The starting design was a 94-residue minibinder set against a PAAR domain-containing protein from Paraburkholderia dinghuensis.

Target: MKRSRLKKGDKSSVGGIVTEGIPFMSHEGTELTFLGASVNCPACKSTGHIVPIGPRLSSNFMGKQPALEGDLCACKCAPKPVMIASQSVMFESYEAHHLASMGYDAAGNPLPTEKFFDEQFQLLDTHTGKPLANVEYAIKRASGNLEHGVTDANGYTHRLAKTSEAEGVNIFCSGAEYA

Starting design: QPPKPHFYMTKDALLEMKQNMLKMFRKVVEKAFETNDDSDDIDEREEEMREEIDDYFERLEEEFEANGDEVEYDEEDGERLYERIEDHFGVRFF

In silico complex, binder last:
Amino acid sequence: MKRSRLKKGDKSSVGGIVTEGIPFMSHEGTELTFLGASVNCPACKSTGHIVPIGPRLSSNFMGKQPALEGDLCACKCAPKPVMIASQSVMFESYEAHHLASMGYDAAGNPLPTEKFFDEQFQLLDTHTGKPLANVEYAIKRASGNLEHGVTDANGYTHRLAKTSEAEGVNIFCSGAEYA
Amino acid sequence: QPPKPHFYMTKDALLEMKQNMLKMFRKVVEKAFETNDDSDDIDEREEEMREEIDDYFERLEEEFEANGDEVEYDEEDGERLYERIEDHFGVRFF
Repeated sequence: MKRSRLKKGDKSSVGGIVTEGIPFMSHEGTELTFLGASVNCPACKSTGHIVPIGPRLSSNFMGKQPALEGDLCACKCAPKPVMIASQSVMFESYEAHHLASMGYDAAGNPLPTEKFFDEQFQLLDTHTGKPLANVEYAIKRASGNLEHGVTDANGYTHRLAKTSEAEGVNIFCSGAEYA
Repeated sequence: QPPKPHFYMTKDALLEMKQNMLKMFRKVVEKAFETNDDSDDIDEREEEMREEIDDYFERLEEEFEANGDEVEYDEEDGERLYERIEDHFGVRFF
């Protein structure tokens, strides 16, 4: 599985345009971009920003985390538009065992987690076993609804609304870096 | 090779990454000359750091000859080299 780096000037699925990049990190004269970079979205006439979704390396450059193809534009559009890379020669690559250790199947979809009735989840680094503190996540409920949050200092999510029966959920992790 | 997710690039992309680093390096050296009267010391430091940059990318280029169309680029190593450039001249851009 491959995920190409996004660049300043790259577009969302609805024509949003990335307006920020990382100095001294260019491809063909245009800067690579980062998570949180601004996106001017003409479809909803708002300025959004790139938010993470799916597997990624836990690395950064000078405090900026790589933005990757398939990340989302958090603007006024619903659902959030998908970011599209303009290049395919600078990319992250994942083998199936890497994806599994990060909690993803071979296609980059989250693996099912244990069912919980009214619970929190602790997100752990699959390599080290350490809690993933202050990591942005999304939980897809069995209804298809997405719930967003940031893990606490011990790697715990928000508490899900109680159900009368066991519910399978999917949890998406940004791979965001810690300070 | 470490068993972790990897950042990859083609040979042409790697050459562009070297030019990105050299562009930053030239600006650091220019700043160092503006703030330091010992031009011989700066020239010596420039030569030493340029060799380190060339050696780093030469090792990556040798991987293309051994492994084909794509090379792993460790972004943390790249960042450390950027930081060494700044530290070597006492100049900050980031």

The binder's first strand paired with the target backbone along V89 to S93. Its first helix lay against the target loop from F24 to G29, while its third helix and tail reached target F24, F61 and M62. Binder E70 and E75 formed salt bridges with target K2 and R5. All structures and effects on binding described here are a model's estimates, not measurements.

The first step was E79D, in the third helix, where the glutamate had touched target F61 and M62 and hydrogen-bonded to the M62 backbone. Following E79D, the binder was predicted to bind more strongly, and this variant became the parent sequence. Aspartate kept the hydrogen bond and the F61 contact, while binder E16 and N20 gained hydrogen bonds to target S26 and the F24 backbone, respectively. The shorter acid may have let the helices settle more favorably.

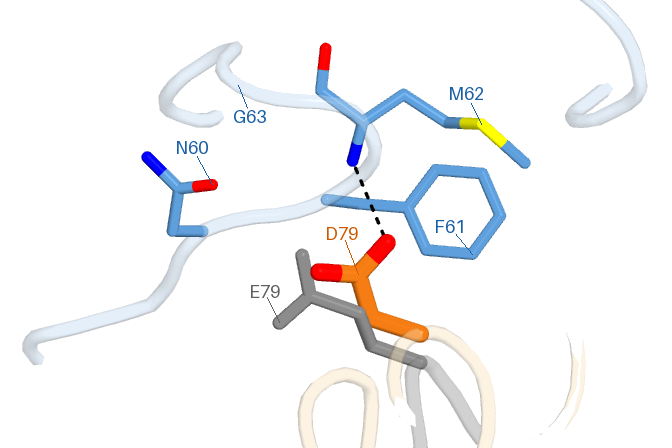
E79D beside target F61 and M62, with the old side chain gray, the new one orange and target residues blue. Each close-up shows one of several predicted models, with close polar atoms joined by dashes; the discussion ignores those that don't recur across predictions.

N20S altered a first-helix asparagine that lay against target F24 and hydrogen-bonded to its backbone and to S26. Predicted affinity fell below that of the parent sequence. Serine still touched F24 but made neither bond, probably because it could not match the amide's reach.

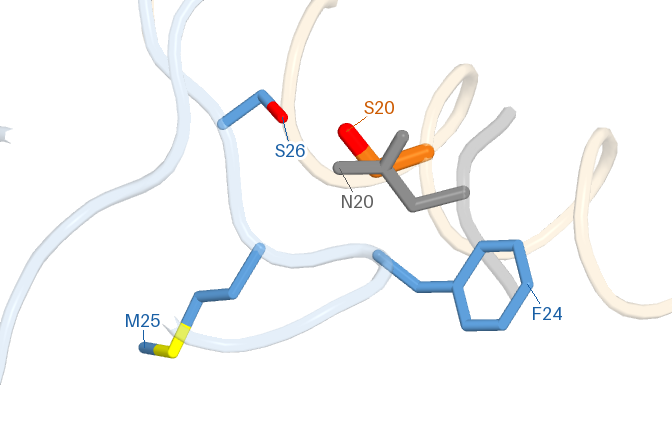
N20S beside target F24, M25 and S26.

Y8V changed a strand residue that shared backbone hydrogen bonds with target F91 and rested against F91 and S93. Modeled binding after this change was weaker, so tyrosine stayed. Valine preserved the pairing and the F91 contact but missed S93, suggesting a cost from covering less surface.

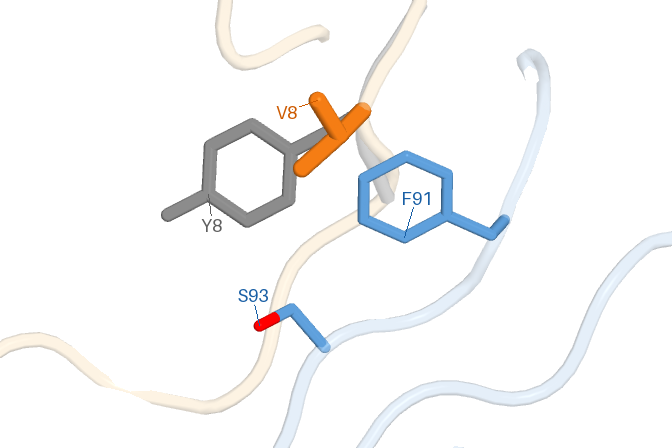
Y8V against target F91 and S93.

The next step was M9I+D79E+F93L. Binder M9 had touched target M90, D79 had met F61 and M62, and the tail residue F93 had rested on F24. The combination appeared to impair binding severely in the model, and was dropped. No reliable placement emerged. Since the starting design had docked with E79, suspicion fell mainly on the two hydrophobic replacements.

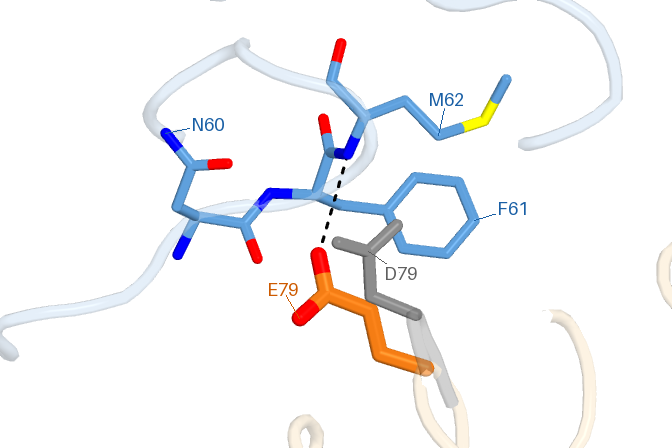
D79E near target N60, F61 and M62.

Y8E+E16D+Y82W involved all three contacting elements: Y8 on target F91 and S93, E16 along S26 to G29, and Y82 on F24, F61 and M62. These changes appeared to weaken predicted binding greatly and were not kept. The model could not position the binder with confidence. A charge beside F91, a shortened hydrogen-bonding side chain or an oversized ring could each have contributed.

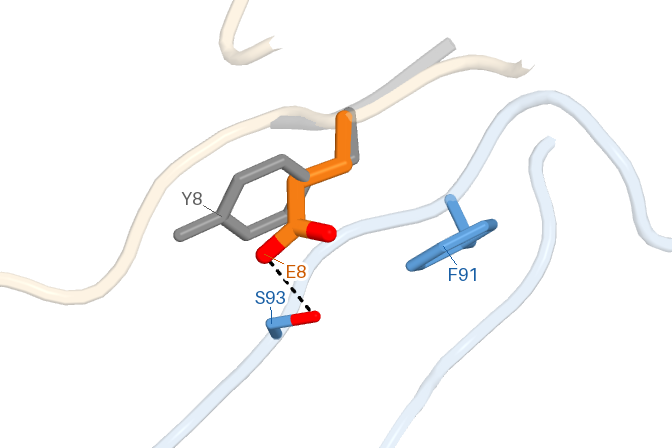
Y8E beside target F91 and S93.

F7L+F94N replaced the strand phenylalanine lying against target R5, M90 and F91, and the terminal one touching M62. Given this pair, the model expected greatly diminished binding, and the parent sequence stood. The arrangement of the complex became uncertain, plausibly through lost aromatic surface, though the two effects could not be separated.

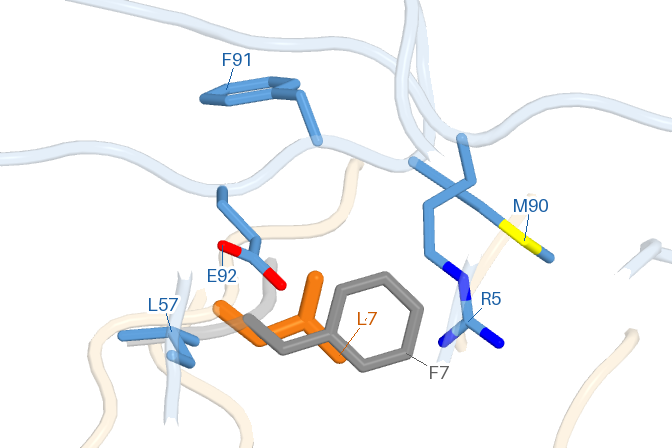
F7L near target R5, M90 and F91.

F93M changed only the tail phenylalanine resting on target F24. Following it, the binder was predicted to bind far more weakly, and again no dependable complex formed. Together with the variant containing F93L, this suggested that a hydrophobic chain was not enough. A flat ring may have been needed to meet F24 or to support the binder's own fold.

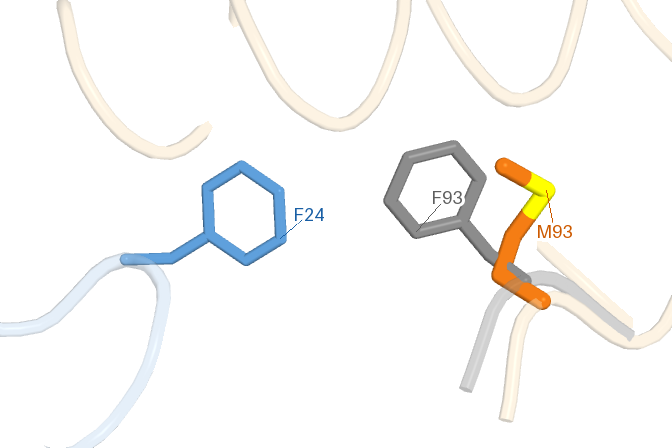
F93M near target F24, with the variant superimposed on the earlier design's pose.

Y8T returned to the tyrosine covering target F91 and S93. Computed affinity declined from that of the parent sequence, which was retained. Like valine, threonine maintained the backbone pairing and touched F91 but not S93. A strand-favoring side chain apparently did not make up for the ring in this setting.

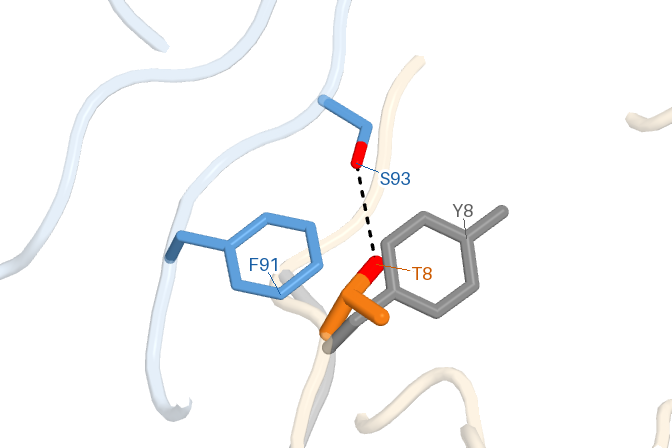
Y8T against target F91 and S93.

M17L altered a first-helix residue in contact with target M25. Predicted binding after the change was stronger, and it entered the parent sequence. Leucine touched the same methionine, so the contacts did not explain the gain. A less flexible side chain, well suited to helices, may have steadied this hydrophobic patch.

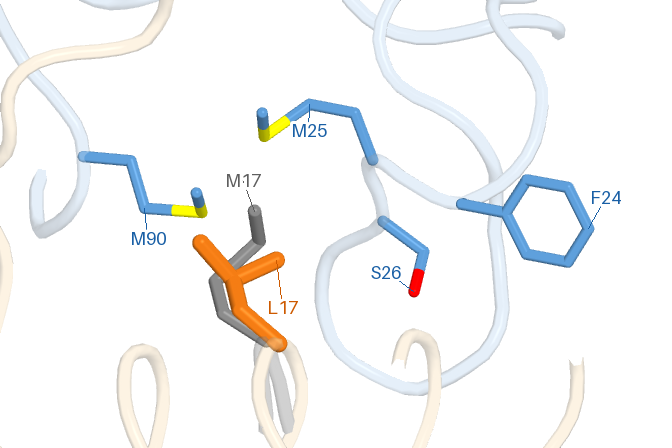
M17L among target F24, M25, S26 and M90.

In F7L+A13V+D87R, binder F7 had touched target R5, M90 and F91, A13 had faced M90 from the first helix, and D87, in the third, had no steady partner. As modeled, the combination strongly impaired binding and was set aside. L7 retained only F91, V13 spread onto H27 and V89 as well as M90, and R87 found no lasting contact. Binder E16 and N20 lost their hydrogen bonds to S26, although N20 reached its backbone instead. Lost ring contacts or crowding by valine could have been responsible.

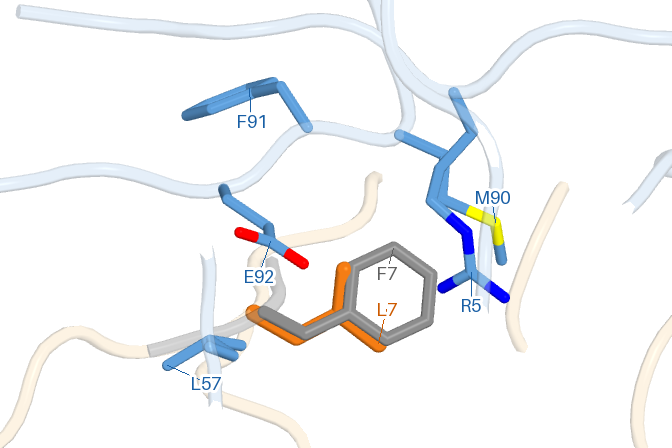
F7L near target R5, M90 and F91.

T10D changed the loop residue just beyond the strand, which touched target V89. It appeared to have essentially no effect on predicted binding and was not adopted. Aspartate also touched V89, suggesting some tolerance for small polar side chains there.

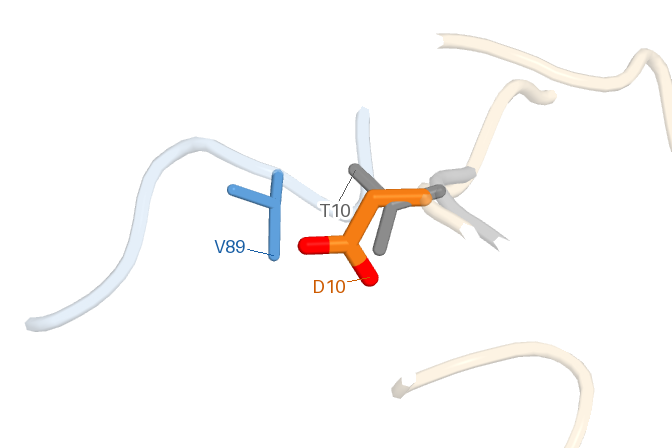
T10D beside target V89.

F7I replaced, on its own, the ring lying against target R5, M90 and F91. Given isoleucine, the model expected much poorer binding and offered no trustworthy pose, so phenylalanine remained. As in the leucine variants, an aliphatic group probably could not substitute for a broad ring spanning arginine, methionine and phenylalanine.

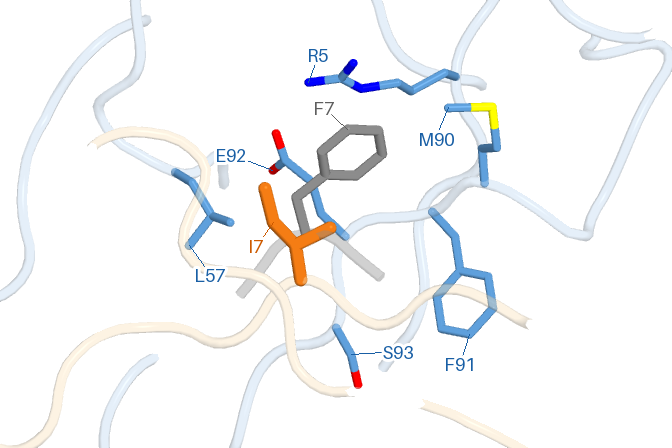
F7I near target R5, M90 and F91.

Y8V+M24A reduced both the tyrosine paired with target F91 and a first-helix methionine touching target F24. Following these changes, the binder was predicted to bind more strongly, and both joined the parent sequence. Each new residue kept its partner, binder L17 gained contact with M90, and F94 lost M62. Y8V alone had been unfavorable, so extra room around target F24 may have allowed a better fit. However, M24A was never tested alone, and L17 had arrived in the meantime.

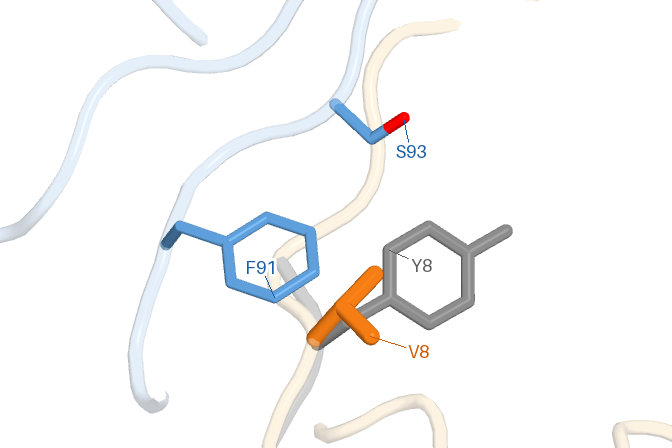
Y8V against target F91 and S93.

F7G+E75K+Y82H changed F7, now on target R5, M25 and M90; E75, which bridged to R5, hydrogen-bonded to S59 and touched M25 and F61; and Y82, on F24, F61 and M62. Predicted affinity dropped far below that of the parent sequence, which stayed in place. No credible complex was obtained. Removing a ring, placing a positive charge near R5 and shrinking the tyrosine were all plausible causes.

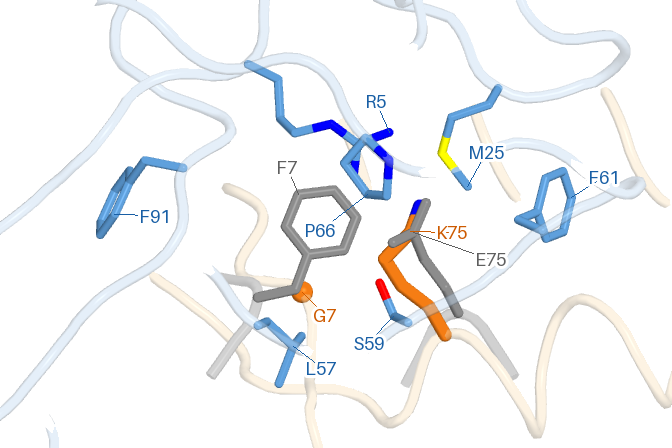
E75K and F7G near target R5, M25, S59 and F61, with the variant superimposed on the earlier design's pose.

F7L+V8Y+E16D altered F7 on target R5, M25 and M90, V8 on F91, and E16, which hydrogen-bonded to S26 and the E28 and G29 backbone. Computed binding afterward was much weaker, and the changes were discarded. The binder's position was unresolved. This fitted the other replacements of F7, although aspartate might also have fallen short of the loop.

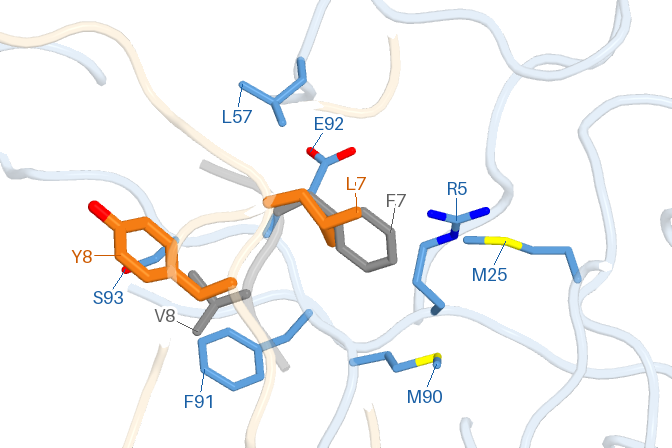
F7L and V8Y near target R5, M90, F91 and S93.

Q1S+P2R+H6A changed two N-terminal residues without steady target contacts and a strand histidine paired through its backbone with target S93. In the model, the combination appeared to enhance binding, and it was carried forward. S1 grazed target E95 and H97, the backbone of R2 hydrogen-bonded to E95, H97 and H98, and A6 preserved the pairing. Replacing proline frees a backbone NH and may have helped the terminus engage, but none of the three changes was isolated.

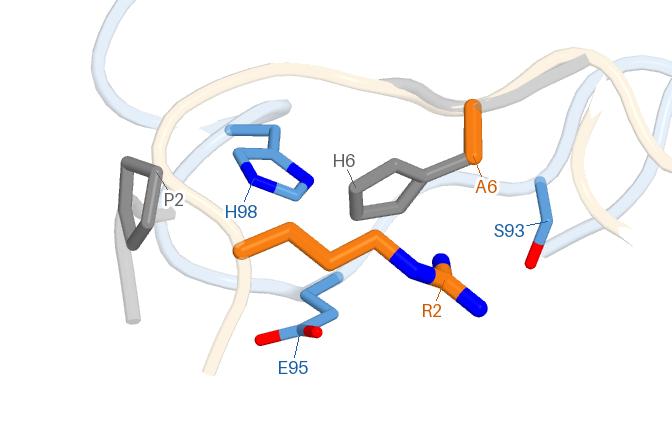
H6A and P2R near target S93, E95 and H98.

That variant was the best overall. It carried Q1S+P2R+H6A+Y8V+M17L+M24A+E79D and was predicted to bind far better than the starting design, with a confidently modeled interface.

Final design: SRPKPAFVMTKDALLELKQNMLKAFRKVVEKAFETNDDSDDIDEREEEMREEIDDYFERLEEEFEANGDEVEYDEEDGDRLYERIEDHFGVRFF

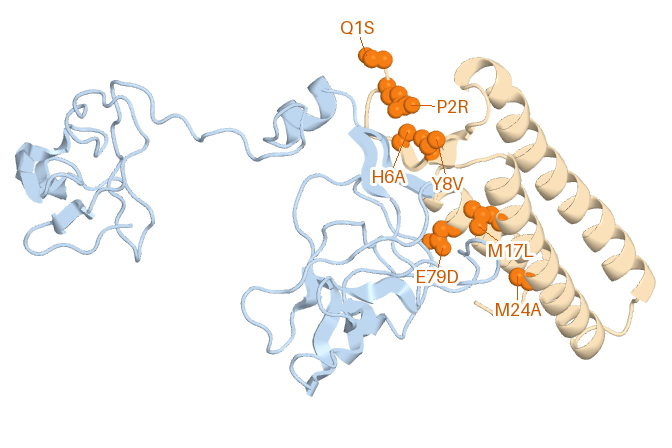
The final complex, with the target pale blue, the binder pale orange and side chains differing from the start as orange spheres.

The predictions favored a binder that paired with target V89 to S93 through the backbone at positions 6, 8 and 10, with an N-terminus able to reach target E95 to H98. They favored phenylalanine at 7, against target R5, M25 and M90, and at 93, although the latter had no steady target contact in the final model. Along the first helix, the preferred residues were leucine at 17 for hydrophobic packing and asparagine at 20 for hydrogen bonds to target F24 and S26. A short acid suited position 79 beside target F61 and M62.

Binder E16 along the target loop, E70 and E75 opposite the target's positive charges, and Y82 on its hydrophobic patch also carried the interface, though none was tested alone. The predictions argued against aliphatic replacements at 7 or 93, serine at 20, and shrinking Y8 by itself: valine there was favored only alongside L17 and A24.